# A nanobody against a Marinobacterium TPR protein

Target sequence: MAELRTEEEQVEALKSWWKENGKSLIMGVVIAVAAVFGWRGWNQYQDDFAANASAMYESILNPVATALPLDDAAVTSLIQVGKDLRADYASSAYAPMAAMVLARVSVNAGDLEGALEQLDYVITSEVSPLDMKSLATIRKAKVQLGLGQAEAAKASLAQLSGSDFPSLFAEVQGDVAAAMGNASEARASYEAAMASADPQRKQVIKLKYDDLATGDAS

Starting nanobody sequence: QVQLQESGGGLVQAGDSLRLSCAASGRIIKYFAVGWFRQAPGKEREFVAASDDKTYYADSVKGRFTISRNNAKNTVYLQMNSLKPEDTAVYYCVAWSVAYPDSYYTEENALYWGQGTQVTVSS

Folding the sequences together gives this model.
């Protein structure tokens, strides 16, 4: 084994090493820099994506939450923001959250078909939580009743166990049964709904329950 | 979550012009009504201008100030012409929901505020 004995031999060994390994070292640095900027770019994209979706949702929710009167132009603008949110931010939970709000906006504007479209989006979206899908399905049944579609409303409710919203589910089951002329089934459903309802809601359900007896006597 | 950043403030002489810019984070300016409030020293904030699909101005600036927007650049501009010493204030960019009517472009209904930019008009 020959040892390096001069500074010139040591320098030449270092230069030779650099010549053989310098490309790999530089490539390793380039890859590391690219990985850092790729990671930073992806994190920034994720932050911007969430911030934009949240802002669009807030622009929908804020006027609805403050109970402001919404004219036709305002409703049209909010529906369009929701469409853009669904198109550009489909993987965000804000997309189905906006659709839930816009379903209510549509009902209040007298657009029951538009409300169904919004609720169907929530039900079919992969990002909607299961409890949100359950709530949307119950609300869809209510809208179908408003359209005179009691058989479709019954079919919609049949997709649910009712465990997520037991009082609301039972109340809407009662509404469907009543609309179909099944007074015995409606009564049983309203009783189940009242058993788990808060006191104020219980009074409303009781009025529906009592109207079954009055309607039958008339 | 939406960040509004004002720029273009400064010191100018009476009669001069100045253009303020408001840049929003993200590419979302088109989903908001965007406008300007100002606050002179010792006074309350007051409405200056707003832009949605139309433009709105306070009486004190009408004919002198022009609000415009560039949705592609995600920016709103306030062109201030014929500046007076009484225009001296901190100018704030503000954003409202597109669903609000113009009578609702108030301090209380604003969703987002910028940090403000100082405009000083010397006589």
């Amino acid at each position: 084994m020959a040892e390096l004995r001069t500074e010139e031999e040591q320098v030449e060994a270092l230069k030779s090493w650099w010549k053989e390994n310098g490309k790999s070292l530089i490539m390793g640095v380039v890859i590391a820099v690219a990985a850092v900027f790729g990671w930073r770019g992806w994190n920034q994209y994720q932050d911007d994506f969430a911030a934009n979706a949240s802002a669009m949702y807030e622009s929908i929710l804020n006027p609805v939450a403050t109970a402001l009167p919404l004219d036709d132009a305002a409703v049209t603008s909010l529906i369009q923001v929701g469409k853009d949110l669904r198109a550009d931010y489909a993987s965000s939970a804000y997309a189905p959250m906006a659709a839930m709000v816009l379903a209510r906006v549509s009902v209040n504007a007298g657009d029951l078909e538009g409300a169904l479209e919004q609720l169907d989006y929530v039900i079919t979206s992969e990002v909607s939580p299961l409890d949100m899908k359950s709530l949307a399905t119950i609300r869809k049944a209510k809208v179908q009743l408003g359209l005179g579609q009691a058989e479709a409303a019954k079919a919609s409710l049949a997709q649910l166990s009712g465990s997520d919203f037991p009082s609301l589910f039972a109340e809407v089951q009662g509404d469907v049964a009543a609309a179909m002329g099944n007074a015995s089934e409606a009564r049983a459903s309203y009783e189940a709904a009242m058993a788990s309802a808060d006191p104020q809601r219980k009074q409303v359900i009781k009025l529906k329950y009592d109207d079954l007896a009055t309607g039958d006597a008339s | 979550q939406v960040q509004l950043q004002e720029s273009g403030g400064g010191l100018v002489q009476a009669g001069d012009s100045l253009r303020l810019s408001c840049a929003a984070s993200g590419r979302i300016i088109k989903y908001f009504a965007v406008g300007w409030f100002r606050q002179a020293p010792g006074k309350e904030r007051e409405f200056v201008a707003a832009s949605d699909d139309k433009t709105y101005y306070a009486d004190s600036v009408k004919g002198r100030f022009t609000i415009s927007r560039n949705n592609a650049k995600n920016t709103v501009y306030l062109q201030m012409n014929s500046l007076k010493p009484e225009d001296t204030a901190v100018y704030y960019c503000v954003a409202w929901s597109v669903a609000y009517p113009d009578s609702y472009y108030t301090e209380e209904n604003a969703l987002y505020w910028g940090q403000g930019t100082q405009v000083t008009v010397s006589s």

The target is a TPR domain-containing protein from an unclassified Marinobacterium, annotated as an ancillary SecYEG translocon subunit/cell division coordinator CpoB. The sequence may cover only one domain. The site is mostly helical: one stretch runs from target A51 to T66, a loop spans L68 to D71, and another helical stretch runs from A74 to D88.

The binder is a 123-residue nanobody, numbered sequentially rather than by an antibody scheme. None of these binders has been made or tested, and every structure and binding effect is a prediction. Each trial changes the baseline, the best design so far, and is compared with it.

## CDR1 and CDR3

Trial 1 is Y31F+F32W+L111R. In CDR1, binder Y31 lies against target M56 and D84 and hydrogen-bonds to D84, while F32 rests on target A55 and S59. In CDR3, L111 touches target N62. Predicted binding after these changes is greatly reduced, and the baseline stays. The variant has no reliable pose. Removing a hydroxyl, enlarging a ring and adding a charge could each disturb the fit, but this trial cannot separate them.

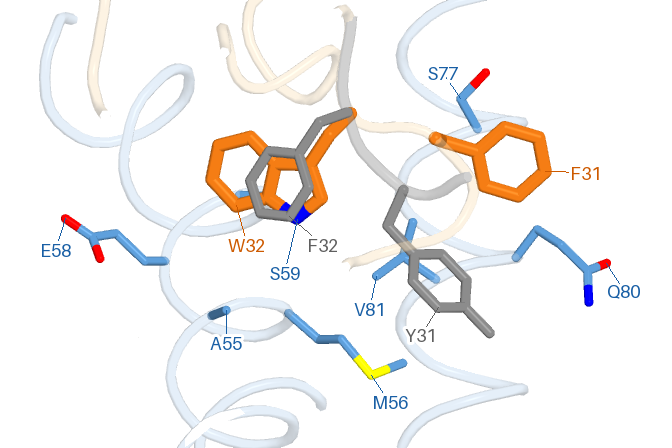
Y31F and F32W laid onto the earlier pose near target A55, M56, S59 and V81, with old side chains gray, new ones orange and target residues blue. These views use one predicted model apiece and draw its polar contacts as dashes; the text goes by what most predictions agree on, which may be fewer bonds.

Trial 2 is V98P, at a CDR3 valine that only grazes target S77 and V81. The change is predicted to lower affinity and is dropped. Its pose is uncertain. Proline restricts the backbone and removes an amide hydrogen, which may not suit the loop with its present neighbours.

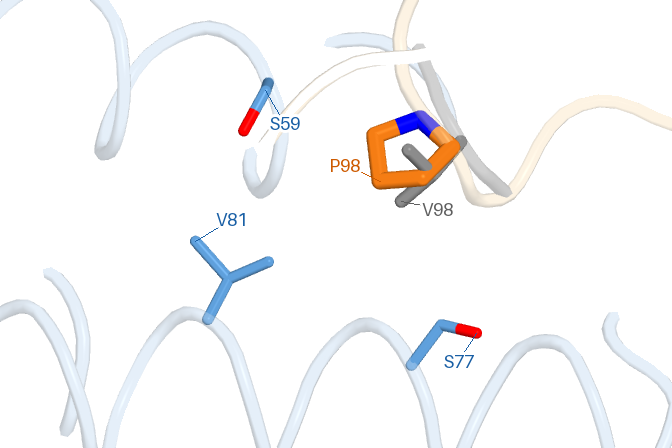
V98P with target S59, S77 and V81.

Trial 3 is S103P, at a CDR3 serine with no lasting target contact. This sequence is expected to bind more loosely, so serine stays. No dependable pose emerges. Since the serine has no steady contact to lose, an effect on loop shape is the likelier explanation.

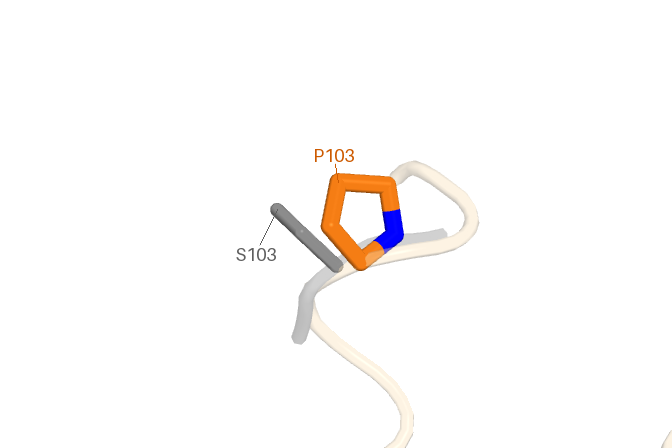
S103P, with no target residue near enough to draw.

Trial 4 is I28K, at a CDR1 isoleucine that packs against target N52. Modelled binding after the change is sharply reduced, and it is discarded. The variant cannot be placed with confidence. A branched hydrocarbon can sit against a polar residue like asparagine, and a flexible, charged lysine is probably a poor substitute for that shape.

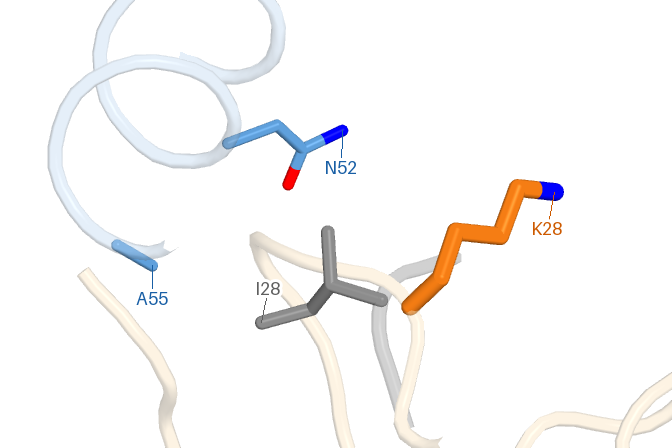
I28K laid onto the earlier pose, beside target N52 and A55.

## The CDR3 loop

Trial 5 is D102G, at an aspartate that makes no steady contact with the target. The change raises predicted affinity and enters the baseline. G102 makes no steady contact either, but binder Y100 now packs against target N62, to which it already hydrogen-bonds. Glycine may let the loop settle closer. Losing a negative charge may also help near a site that includes target E58, D71 and D84.

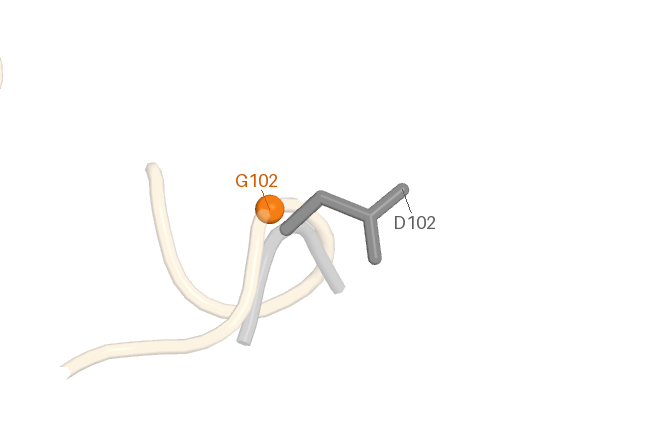
D102G, with no target residue within drawing range.

Trial 6 is V98P+P101D+Y105L. In the current baseline, none of these CDR3 residues touches the target consistently. The sequence is predicted to bind more tightly, and all three changes are carried forward. P98 packs against target S77, and binder Y100 gains a hydrogen bond to target T66. L105 stays clear of the target, while D101 sits near the like charge of target D71, normally an unfavorable pairing.

No single change can take the credit. V98P lowers predicted affinity in trial 2, so its effect may depend on the surrounding loop, which now has G102 and lacks the proline at 101.

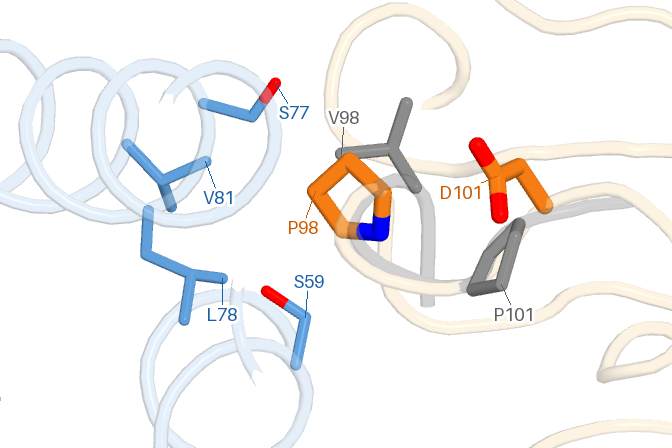
V98P and P101D with target S59, S77, L78 and V81.

Trial 7 is S97L. Binder S97 hydrogen-bonds to the backbone of target S59 and packs against S59 and P63. Computed binding after the change is much reduced, and serine is retained. There is no trustworthy pose. A side chain this close to the target backbone probably has little room, and leucine is both larger and without a hydroxyl.

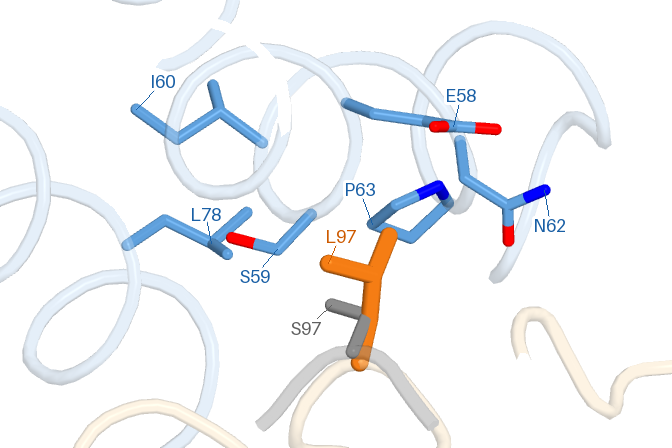
S97L laid onto the earlier pose, among target E58, S59, N62, P63 and L78.

Trial 8 is Y100W. Binder Y100 hydrogen-bonds to target N62 and T66 and packs against N62, P63 and L68. The change lowers predicted affinity by a wide margin, leaving the baseline as it is. The pose becomes uncertain. Tryptophan is aromatic too, but its wider ring system and differently placed donor probably cannot match tyrosine's combination of packing and hydrogen bonding.

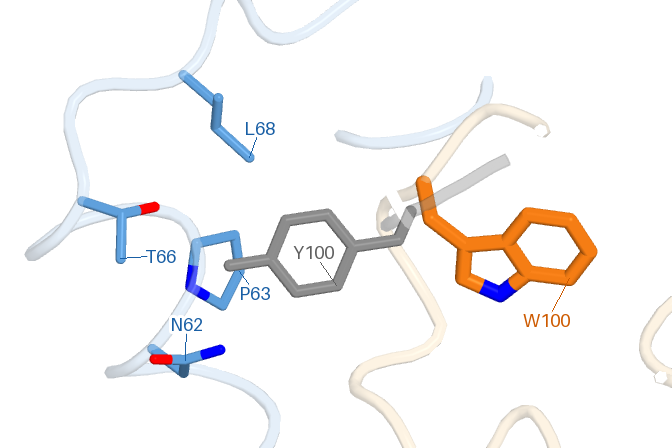
Y100W with target N62, P63, T66 and L68.

## The CDR1 edge and CDR2

Trial 9 is I28D, again at the isoleucine resting on target N52. This sequence is expected to bind far more loosely and is set aside. It has no reliable pose. Since lysine and aspartate both do badly here, the sign of the charge is unlikely to be the issue. The position seems to prefer nonpolar packing.

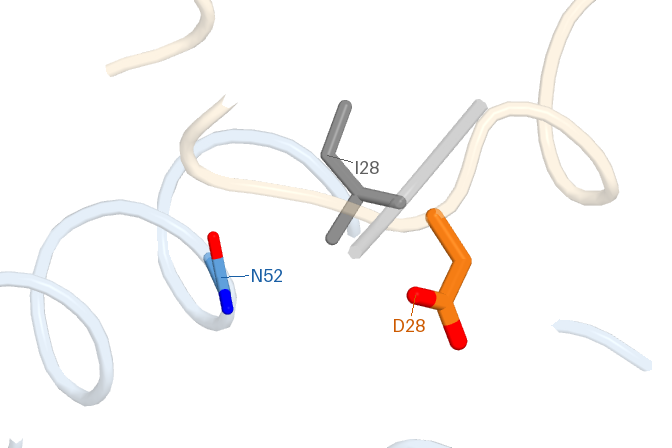
I28D laid onto the earlier pose, next to target N52.

Trial 10 is D52N, at a binder CDR2 aspartate with no persistent target contact. Predicted binding after the change is improved, and it joins the baseline. The new asparagine also stays off the target, but binder A99 gains packing against target A74. The change keeps the side chain's size and removes its charge. As with D102G, less repulsion from an acidic site is plausible, though the link to A99 is unexplained.

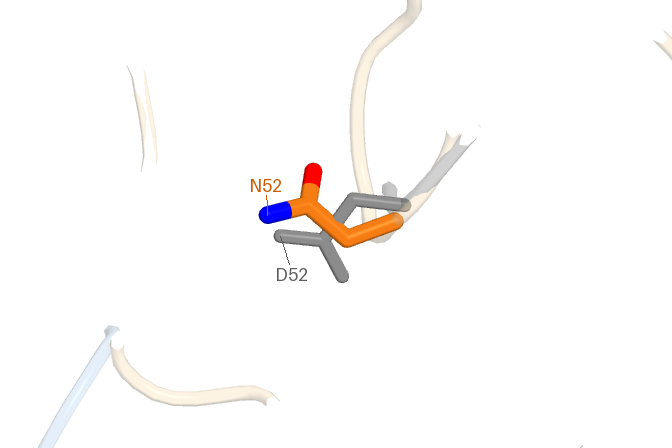
D52N, with no target residue close enough to show.

## The aromatic contacts

Trial 11 is F32S+P98I+Y104R. Binder F32 rests on target A55 and S59, P98 on target S77 and L78, and Y104 on target L68. Together the changes lower predicted affinity, and none is kept. S32 has no steady contact. I98 touches S77 and makes a backbone hydrogen bond to S59, while R104 hydrogen-bonds to the backbone of target P69.

Elsewhere, binder K30 forms a salt bridge with target D84, and binder R27 and Y31 make backbone hydrogen bonds to target N52 and S59, respectively. However, A99 leaves target A74, and Y100 loses its bond to target T66. The new polar contacts apparently fail to make up for what is lost, though the cost cannot be assigned to one change.

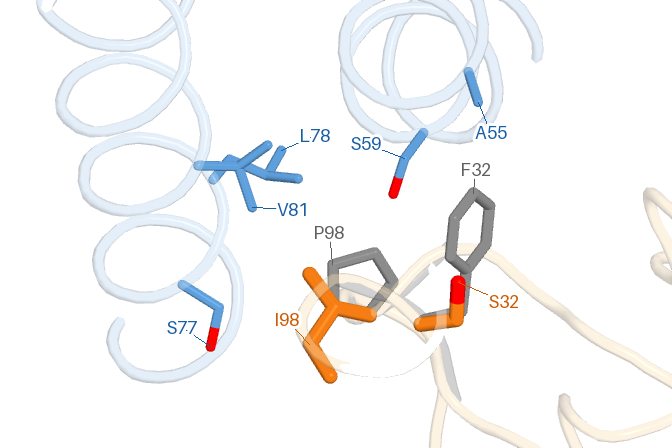
P98I and F32S with target A55, S59, S77, L78 and V81.

Trial 12 is Y31I. Binder Y31 now packs against target M56, V81 and D84 and hydrogen-bonds to D84. The sequence is predicted to bind about as tightly as the baseline, which stays in place. I31 touches only M56. Binder F32 loses target A55 and S59, P98 loses target L78, and Y104 gains target P69. A small shift in pose may compensate, but the contacts do not fully explain why these losses cost so little.

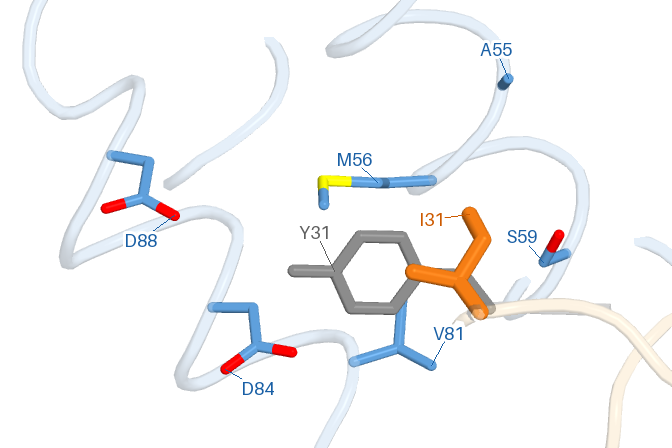
Y31I with target A55, M56, S59, V81, D84 and D88.

Trial 13 is Y100H, at the tyrosine that engages target N62, P63, T66 and L68. Modelled binding after the change is greatly reduced, and tyrosine stays. H100 leaves those partners and only brushes target A74 and S77. With both a larger and a smaller ring faring badly, this spot probably needs tyrosine's particular reach and hydroxyl.

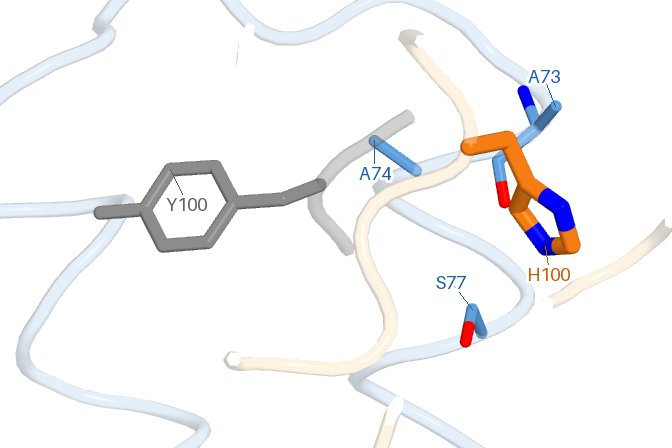
Y100H with the old binder laid onto the new pose, near target A73, A74 and S77.

Trial 14 is Y31F alone, at the tyrosine that covers target M56 and V81 and bonds to D84. The change steeply lowers predicted affinity and is dropped. F31 still packs against M56 and D84, but the hydrogen bond and the V81 contact are gone. Isoleucine loses these too at little cost, so their loss cannot be the whole explanation. One possibility is that a ring held against D84 needs a hydroxyl to partner the carboxylate, whereas the shorter isoleucine stays away from it.

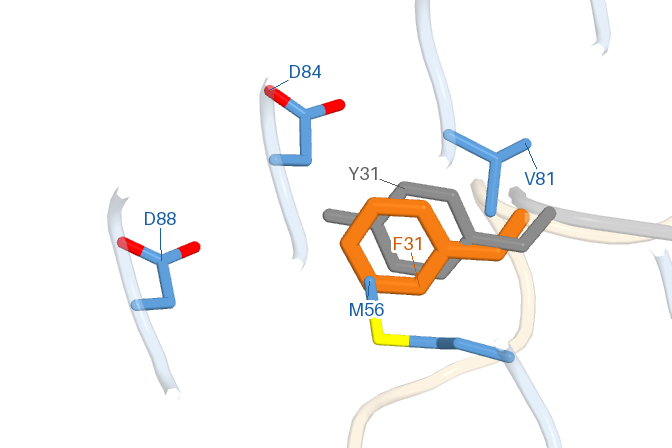
Y31F with target M56, V81, D84 and D88.

## The whole interface

The best design is the one from trial 10, carrying D52N+V98P+P101D+D102G+Y105L. It is predicted to bind far better than the starting nanobody, with a confidently modelled interface.

Final sequence: QVQLQESGGGLVQAGDSLRLSCAASGRIIKYFAVGWFRQAPGKEREFVAASNDKTYYADSVKGRFTISRNNAKNTVYLQMNSLKPEDTAVYYCVAWSPAYDGSYLTEENALYWGQGTQVTVSS

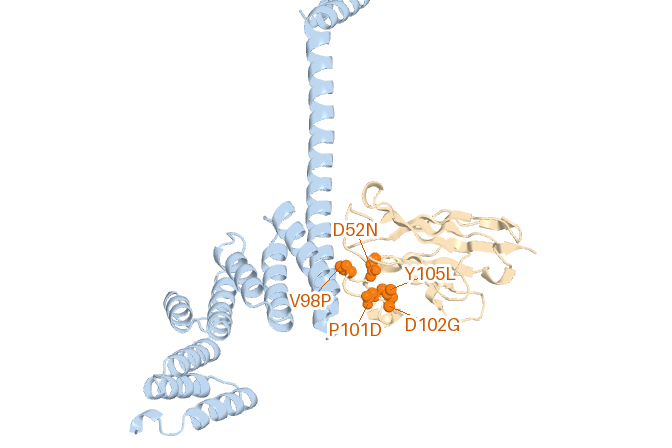
The final complex, with the target pale blue, the binder pale orange and side chains that differ from the start as orange spheres.

The predictions favor a CDR3 with a small hydroxyl side chain at 97, against the backbone of target S59, and tyrosine at 100, across target N62, P63, T66 and L68. Beside them, binder P98 and A99 cover target S77, L78 and A74, although proline at 98 is favored only together with other loop changes. Binder Y104 rests on target L68, L111 on target E58, S59 and N62, and Y112 hydrogen-bonds to E58. None of these last three is tested alone.

In CDR1, the predictions favor nonpolar I28 against target N52 and tyrosine at 31 against target M56, V81 and D84, with isoleucine a comparable alternative. Binder F32 covers target A55 and S59, but is changed only in combinations.

Off the contact surface, they favor neutral asparagine and glycine over the aspartates at binder 52 and 102. This is no general ban on acids, since the best design carries D101. The changes they disfavor are a charge at 28, phenylalanine at 31, leucine's bulk at 97, tryptophan or histidine at 100, and proline at 103.